# Shaping a minibinder for molybdopterin-guanine dinucleotide biosynthesis protein A

A phenylalanine, the lone aromatic residue of the binding site, sits beside a glycine-containing loop on bacterial molybdopterin-guanine dinucleotide biosynthesis protein A. Around it lie aliphatic side chains and a stretch rich in acidic residues. All structures and binding effects here come from a model, and none was measured.

Target: MLQDITFVEPLNNYQLHLRFEDNLEGIIDLQKQIEFSGVFEPLKNPDYFAQVKVNPELGTIQWPNGADLDPDVLYAALEI

Starting binder: PEELMREIREKLEELREELEELERELEEAGGESEYLKREIKYTKRKIRALEQALDFLESGITPPKILINQMENAFN

Folding the sequences together gives this model.
Amino acid sequence: MLQDITFVEPLNNYQLHLRFEDNLEGIIDLQKQIEFSGVFEPLKNPDYFAQVKVNPELGTIQWPNGADLDPDVLYAALEI
Amino acid sequence: PEELMREIREKLEELREELEELERELEEAGGESEYLKREIKYTKRKIRALEQALDFLESGITPPKILINQMENAFN
């Protein structure tokens, strides 16, 4: 059973503050997790990066061009 | 890469059929099954993950590692 993301806050330096439905919170450095290529290339622009939102239907995070990241891979990437 | 794209397209077809069945089951349950709602969400995530990976591959761009991981999870 996968966890939903319930909160996302864009931070400086391409970091995201995430909270999951089990109330685990953490910061992910997205530059370490993905290459900003293809649909993710616009994320290089900090103003665009900051437009991330939770998609409550899927429990994912999503940017306006449809780029989408699942909580399962982000949950595994949290530094604990 | 052409074999991987074919496998992704086949898995997408399978998942879309599964999604339709789950949505019918939820409707039969009156839209009130939290179990079916989560199964539908999970299946939609798999579909989305495969669609994104396929889009990269069809464009000749290597998917980011995080999308590869999402794709692999969707196959399992």
């Amino acid at each position: 059973m996968l966890q939903d993301i319930t909160f996302v806050e864009p931070l400086n330096n391409y970091q995201l503050h995430l909270r999951f439905e089990d109330n685990l919170e953490g910061i992910i450095d997205l530059q370490k997790q993905i290459e900003f290529s293809g649909v993710f290339e616009p994320l290089k622009n900090p103003d665009y990066f900051a437009q991330v939102k939770v998609n409550p239907e899927l429990g994912t995070i999503q940017w306006p061009n449809g780029a989408d990241l699942d909580p399962d891979v982000l949950y595994a990437a949290l530094e604990i | 890469p052409e074999e991987l794209m074919r496998e992704i397209r086949e898995k997408l077809e399978e998942l879309r059929e599964e999604l339709e069945e789950l949505e019918r089951e939820l409707e039969e349950a009156g839209g009130e099954s939290e179990y079916l709602k989560r199964e539908i969400k999970y299946t939609k995530r798999k579909i989305r993950a495969l669609e994104q990976a396929l889009d990269f591959l069809e464009s000749g761009i290597t998917p980011p590692k995080i999308l590869i991981n999402q794709m692999e999870n969707a196959f399992n």

The 76-residue binder lays its second helix along the site, followed by a loop and a short third helix. Each variant is built on the incumbent, the best design so far, and compared with it. Edits are always to the binder, and target residues are marked as such.

## 1. R38A + R45M + R48L + Q52A

Computed binding falls sharply, and the variant has no reliable placement. In the incumbent's second helix, R38 touches target M1, R45 forms a salt bridge with target D4, and R45, R48 and Q52 hydrogen-bond to the backbone of target L58, G66 and D68, respectively. Nonpolar replacements cannot make these bonds, which probably explains the loss.

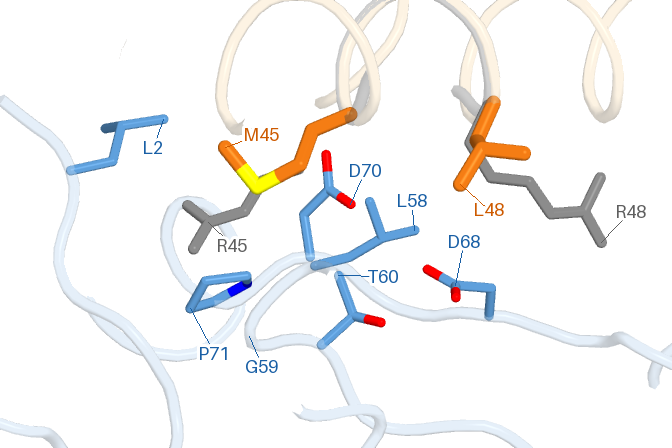
R45M and R48L, overlaid on the earlier pose near target L58, D68 and P71, with old side chains gray, new ones orange and target residues blue. Throughout, dashed lines are the polar contacts of just the one model drawn; the description keeps to bonds found in a majority of the models.

## 2. N69M

This edit is predicted to be harmless, without being helpful. N69, in the third helix, only grazes target V73, whereas methionine rests against it. The added hydrophobic contact apparently counts for little, and the incumbent stays.

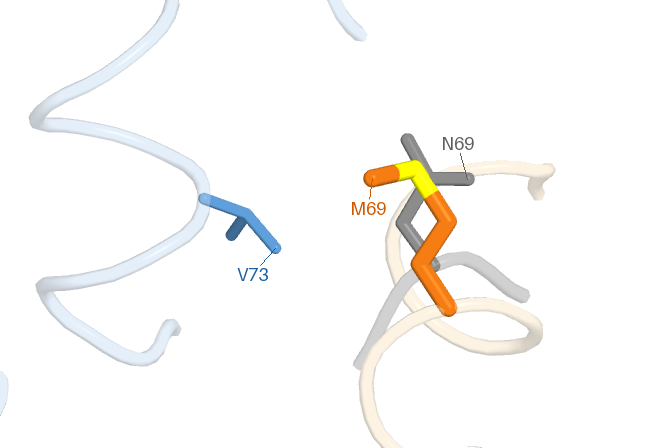
N69M beside target V73.

## 3. F56K + I66F

The model finds this pair less likely to bind and cannot place it confidently. F56, in the second helix, covers target S37 through F40, while I66, in the third, meets target I34, L69 and V73. Lysine brings charge to a largely nonpolar patch, and phenylalanine adds rigid bulk. Either could be responsible.

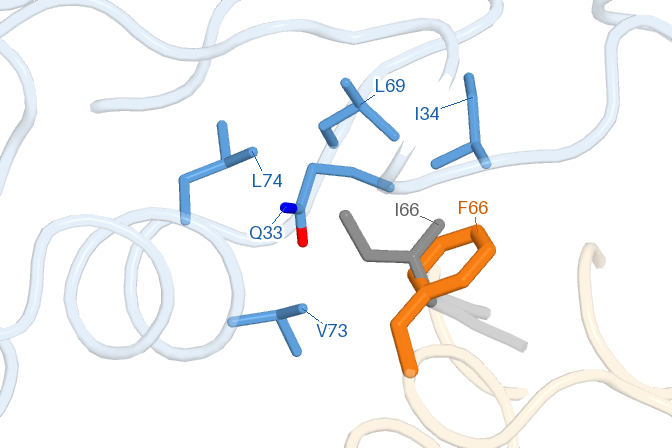
I66F among target Q33, I34, L69, V73 and L74.

## 4. Q52E

Computed binding holds about level, so the edit is not kept. Glutamate retains the glutamine's contact with target D68 and a hydrogen bond to its backbone. It also puts like charges close together, and binder R48 loses its contact with that aspartate, yet the model tolerates both.

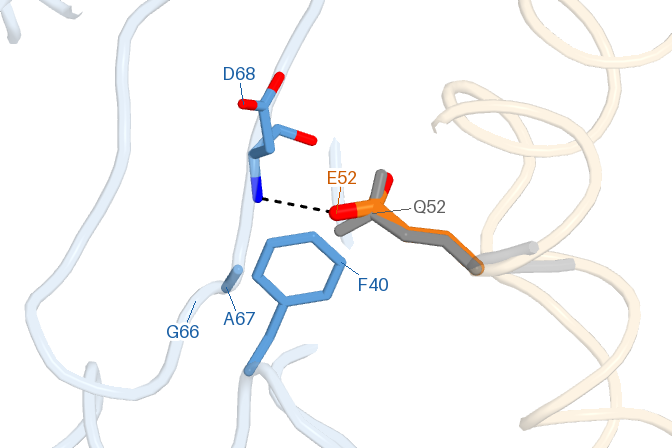
Q52E near target F40, A67 and D68.

## 5. K41Q + K44E + I61M

The result is a predicted loss, with no dependable pose. In the second helix, K41 and K44 flank target L58 and form salt bridges with target D4 and E57, respectively. Neutralizing one lysine and reversing the other's charge seems a likelier cause than changing loop residue I61, which just brushes target S37 and G38.

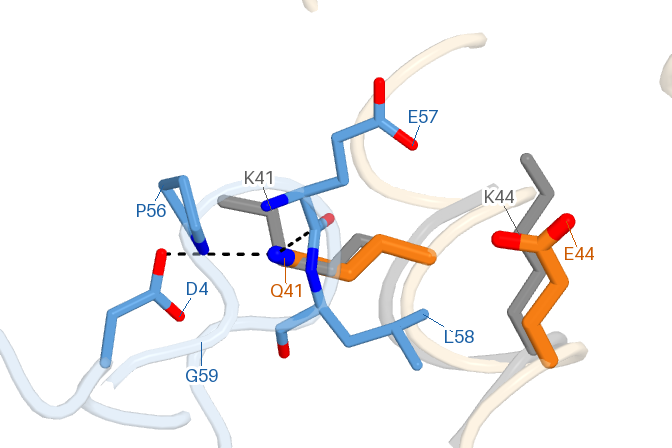
K41Q and K44E near target D4, E57 and L58.

## 6. P64E + I66M + N69R

The modelled interface improves, making this the new incumbent. Flexible M66 keeps contact with target I34 and V73, trades target L69 for Q33 and L74, and forms a backbone-to-backbone hydrogen bond with target Q33. R69 leans on target V73, and binder D55 gains a hydrogen bond to the backbone of target V39.

In the loop, E64 gives up proline's contact with target F40 and approaches the like charge of target E35. Methionine's reach is a plausible benefit, but no edit can be credited separately.

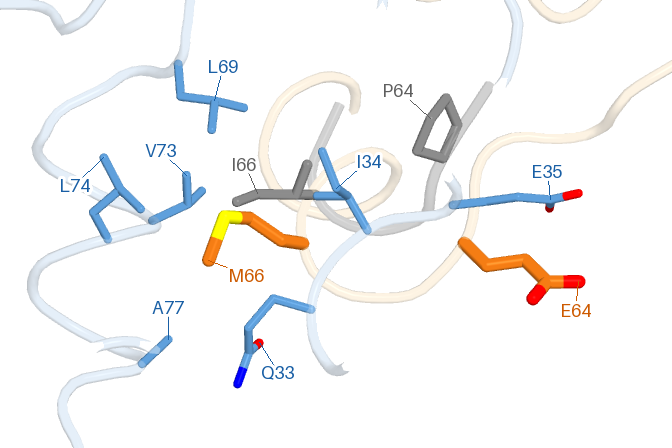
I66M and P64E near target Q33, I34, E35, V73 and L74.

## 7. Y42F + A49K

A large predicted loss follows, and the binder's position becomes uncertain. Both edits are in the second helix, where Y42 lies against target L2 and A49 sits at the edge of target D70. Lysine might seem suited to an aspartate, but it may lack room here. The missing tyrosine hydroxyl could also matter.

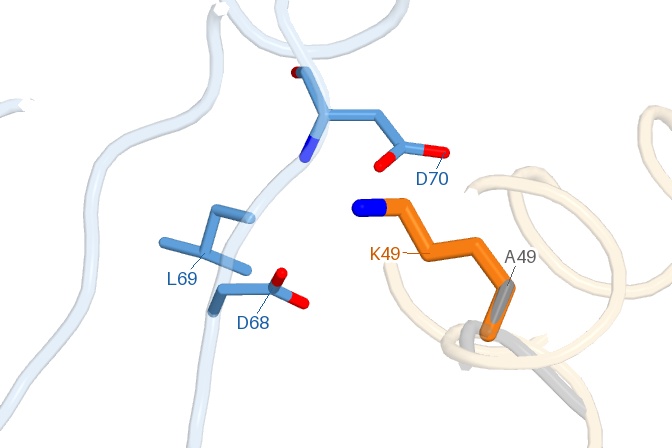
A49K, overlaid on the earlier pose near target D68, L69 and D70.

## 8. K41V + R48N + F56H + L67Q

By the model, this variant is far less likely to bind, and no clear pose emerges. K41 and R48 lose the charges that pair with target D4 and D68. F56 and third-helix L67, both against target F40, become more polar. Ionic and hydrophobic contacts probably suffer together.

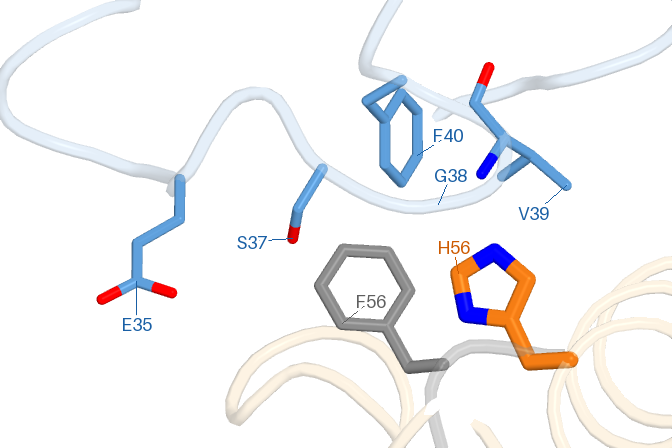
F56H near target S37, G38, V39 and F40.

## 9. R38M + R45Q + A49L + R69K

Computed binding drops steeply, leaving no trustworthy complex. R38 by now has no steady target contact, and R69K keeps the charge beside target V73, so suspicion falls on the other edits. Glutamine cannot reproduce the salt bridge from R45 to target D4, and leucine may crowd the space beside target D70.

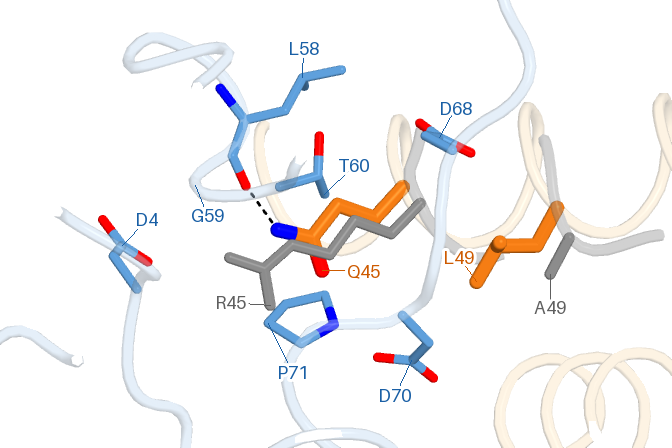
R45Q and A49L near target D4, L58, D70 and P71.

## 10. L67I

This edit is predicted to be helpful and joins the incumbent. Leucine touches target I34 and F40, while isoleucine, branched nearer the backbone, keeps only the latter. Binder F56 regains target V39, Q52 shifts back to target D68, and E64 reaches target I34, although R48 loses its salt bridge. The benefit may come from how the neighbors settle.

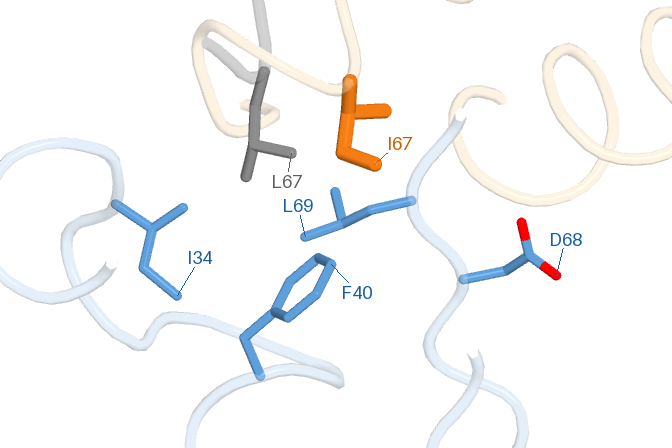
L67I near target I34, F40 and L69.

## 11. E64P + M66F

The modelled interface deteriorates. In the incumbent, E64 now hydrogen-bonds to target S37 and the backbone of target E35 through S37; proline merely touches target E35. F66 meets target I34 and F40 but gives up target Q33 and V73. Binder I67 loses target F40 and R69 loses target V73, suggesting that the ring may displace its neighbors.

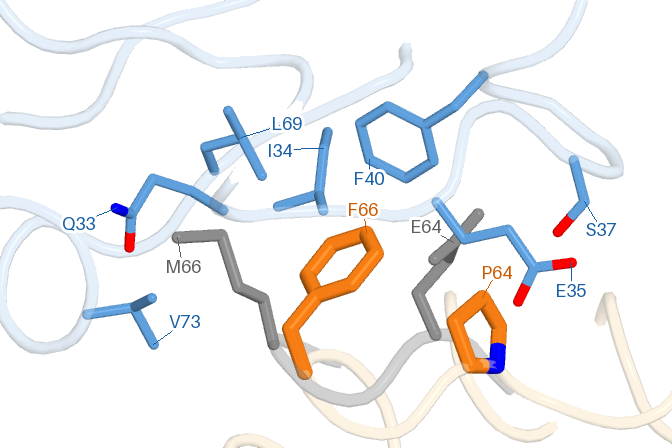
M66F and E64P near target I34, E35, S37, F40 and V73.

## 12. S59N

The prediction scarcely moves, and the incumbent stands. Neither serine nor asparagine at this second-helix position holds a steady target contact. Binder M66 picks up target I34, with no evident benefit.

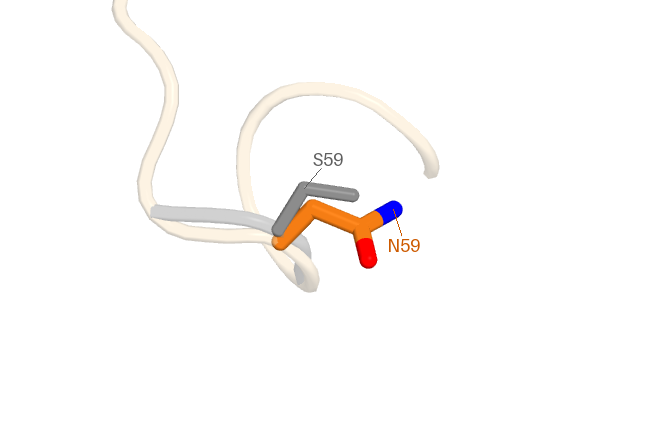
S59N, with no target residue close enough to draw.

## 13. E20A

Computed binding is essentially unchanged, and the edit is dropped. Position 20, in the first helix, has no lasting contact with the target as either residue, which probably explains why removing its charge matters so little.

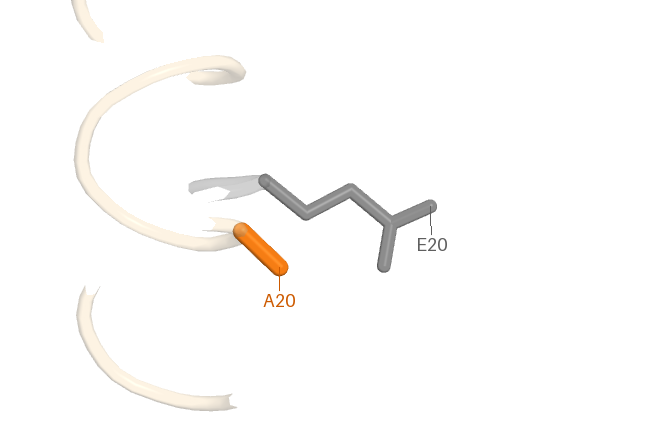
E20A, with no target residue within drawing range.

## 14. Y42L + K44N

The pair is predicted to be very harmful. Y42 rests on target L2 and, in this incumbent, hydrogen-bonds to its backbone; leucine does neither. N44 still touches target L58 but loses the salt bridge to target E57. Binder R48 recovers its salt bridge with target D68, which apparently cannot compensate.

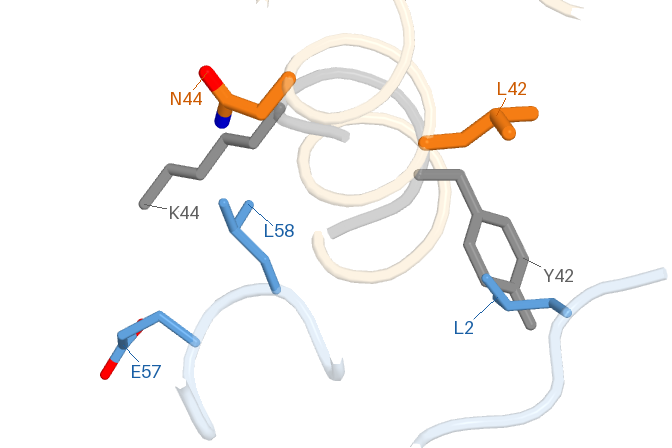
K44N and Y42L near target L2, E57 and L58.

## 15. K41G + R45K

Binding is computed to go far down, and the model settles on no pose. Glycine removes K41's salt bridge to target D4 and its contact with target L58, and may loosen the helix. K45 stays positive but lacks arginine's broad guanidinium group, which can engage target D4 and the backbone of target L58 together. Either loss might suffice.

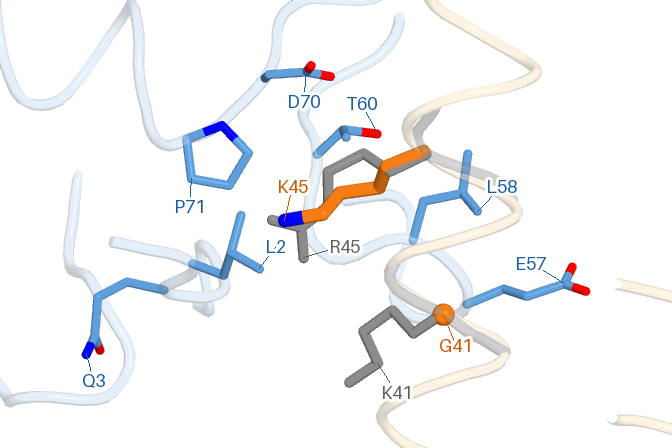
R45K and K41G, overlaid on the earlier pose near target L2, L58, T60 and P71.

## 16. E18R + E25M + R48K + E64N

This combination brings a predicted gain and becomes the incumbent. K48 preserves the hydrogen bond to the backbone of target G66 and the contact with target D68, and adds target L58. N64 loses glutamate's hydrogen bonds and touches only target I34, while neighboring binder K65 now hydrogen-bonds to target Q33.

Positions 18 and 25, in the first helix, make no steady target contact. Still, removing three glutamates makes the binder more positive, which may suit this acidic target.

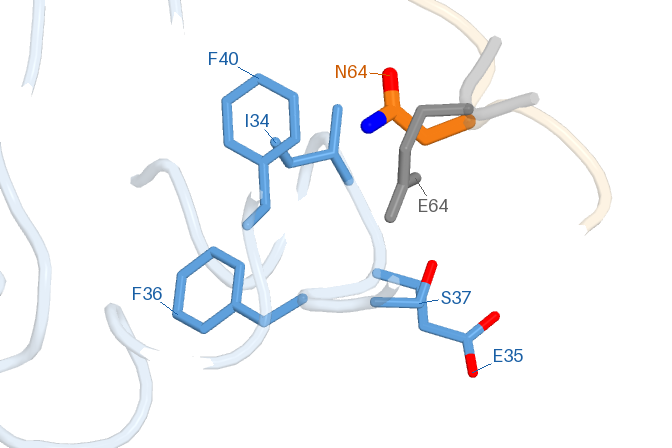
E64N near target I34, E35, S37 and F40.

## 17. P1S + T62P

Computed binding goes up, and both edits are carried forward. Position 1 stays clear of the target, and loop position 62 only skims target S37 before and after. The contacts do not explain the gain, though proline may stiffen the loop leading into the third helix.

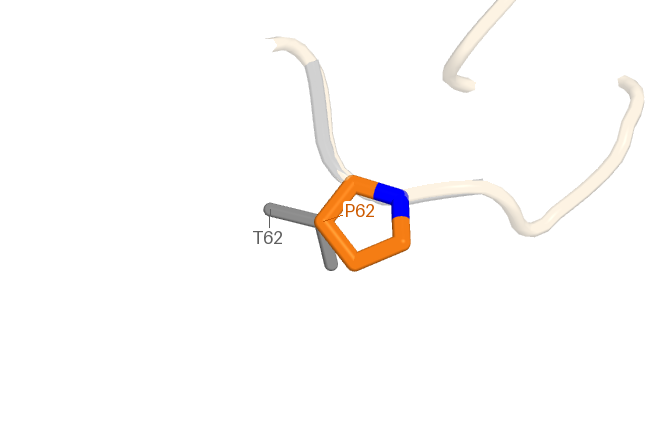
T62P, with no target residue near enough to show.

## 18. N64T

The modelled interface deteriorates badly. Threonine keeps asparagine's contact with target I34 and adds target E35, but binder K48 loses target L58 and I61 loses target G38. These small shifts hardly account for so large a loss. Threonine's branching may favor a different loop shape.

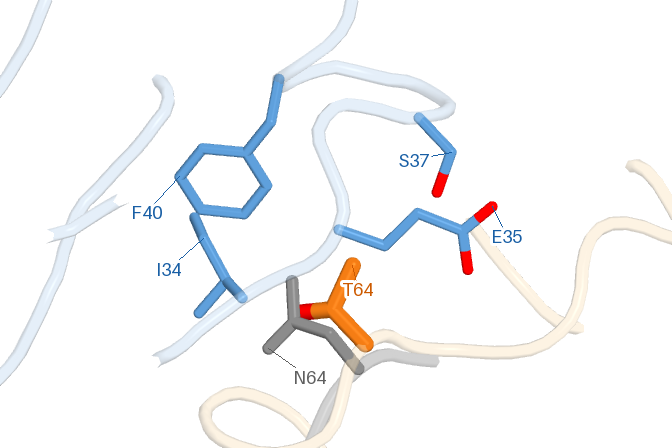
N64T near target I34, E35, S37 and F40.

## The final design

Variant 17 is the overall best. It carries P1S + E18R + E25M + R48K + T62P + P64N + I66M + L67I + N69R and is predicted to bind far better than the start, with a confidently modelled interface.

Final binder: SEELMREIREKLEELRERLEELERMLEEAGGESEYLKREIKYTKRKIKALEQALDFLESGIPPNKMIIRQMENAFN

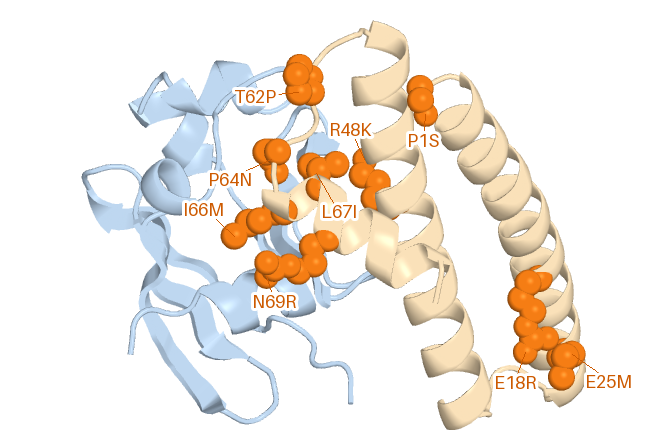
The final complex, with the target pale blue, the binder pale orange and side chains that differ from the start as orange spheres.

## What this target wants

Along the second helix, the predictions favor long, positive side chains: K41 and R45 for target D4, K44 for target E57, and lysine or arginine at 48 for target G66 and D68. They also favor Y42 against target L2 and a small residue at 49. Position 52 accepts glutamine or glutamate at the backbone of target D68, and Q70 bonds to the backbone of target D70. Every variant altering 41, 42, 44, 45 or 49 loses predicted binding, though always with other edits present.

On the hydrophobic side, the model favors F56 and I67 against target F40, with isoleucine directly preferred to leucine at 67. Flexible M66 ends up among target L30, I34, L69, V73 and L74, with R69 beside target V73 and K65 bonding to target Q33. The best loop has P62 and N64.

The clearest single thing to avoid is threonine at 64. Combined edits also argue against phenylalanine at 66, polar residues at 56 and 67, and removing the positive charges that face the target's acidic stretch.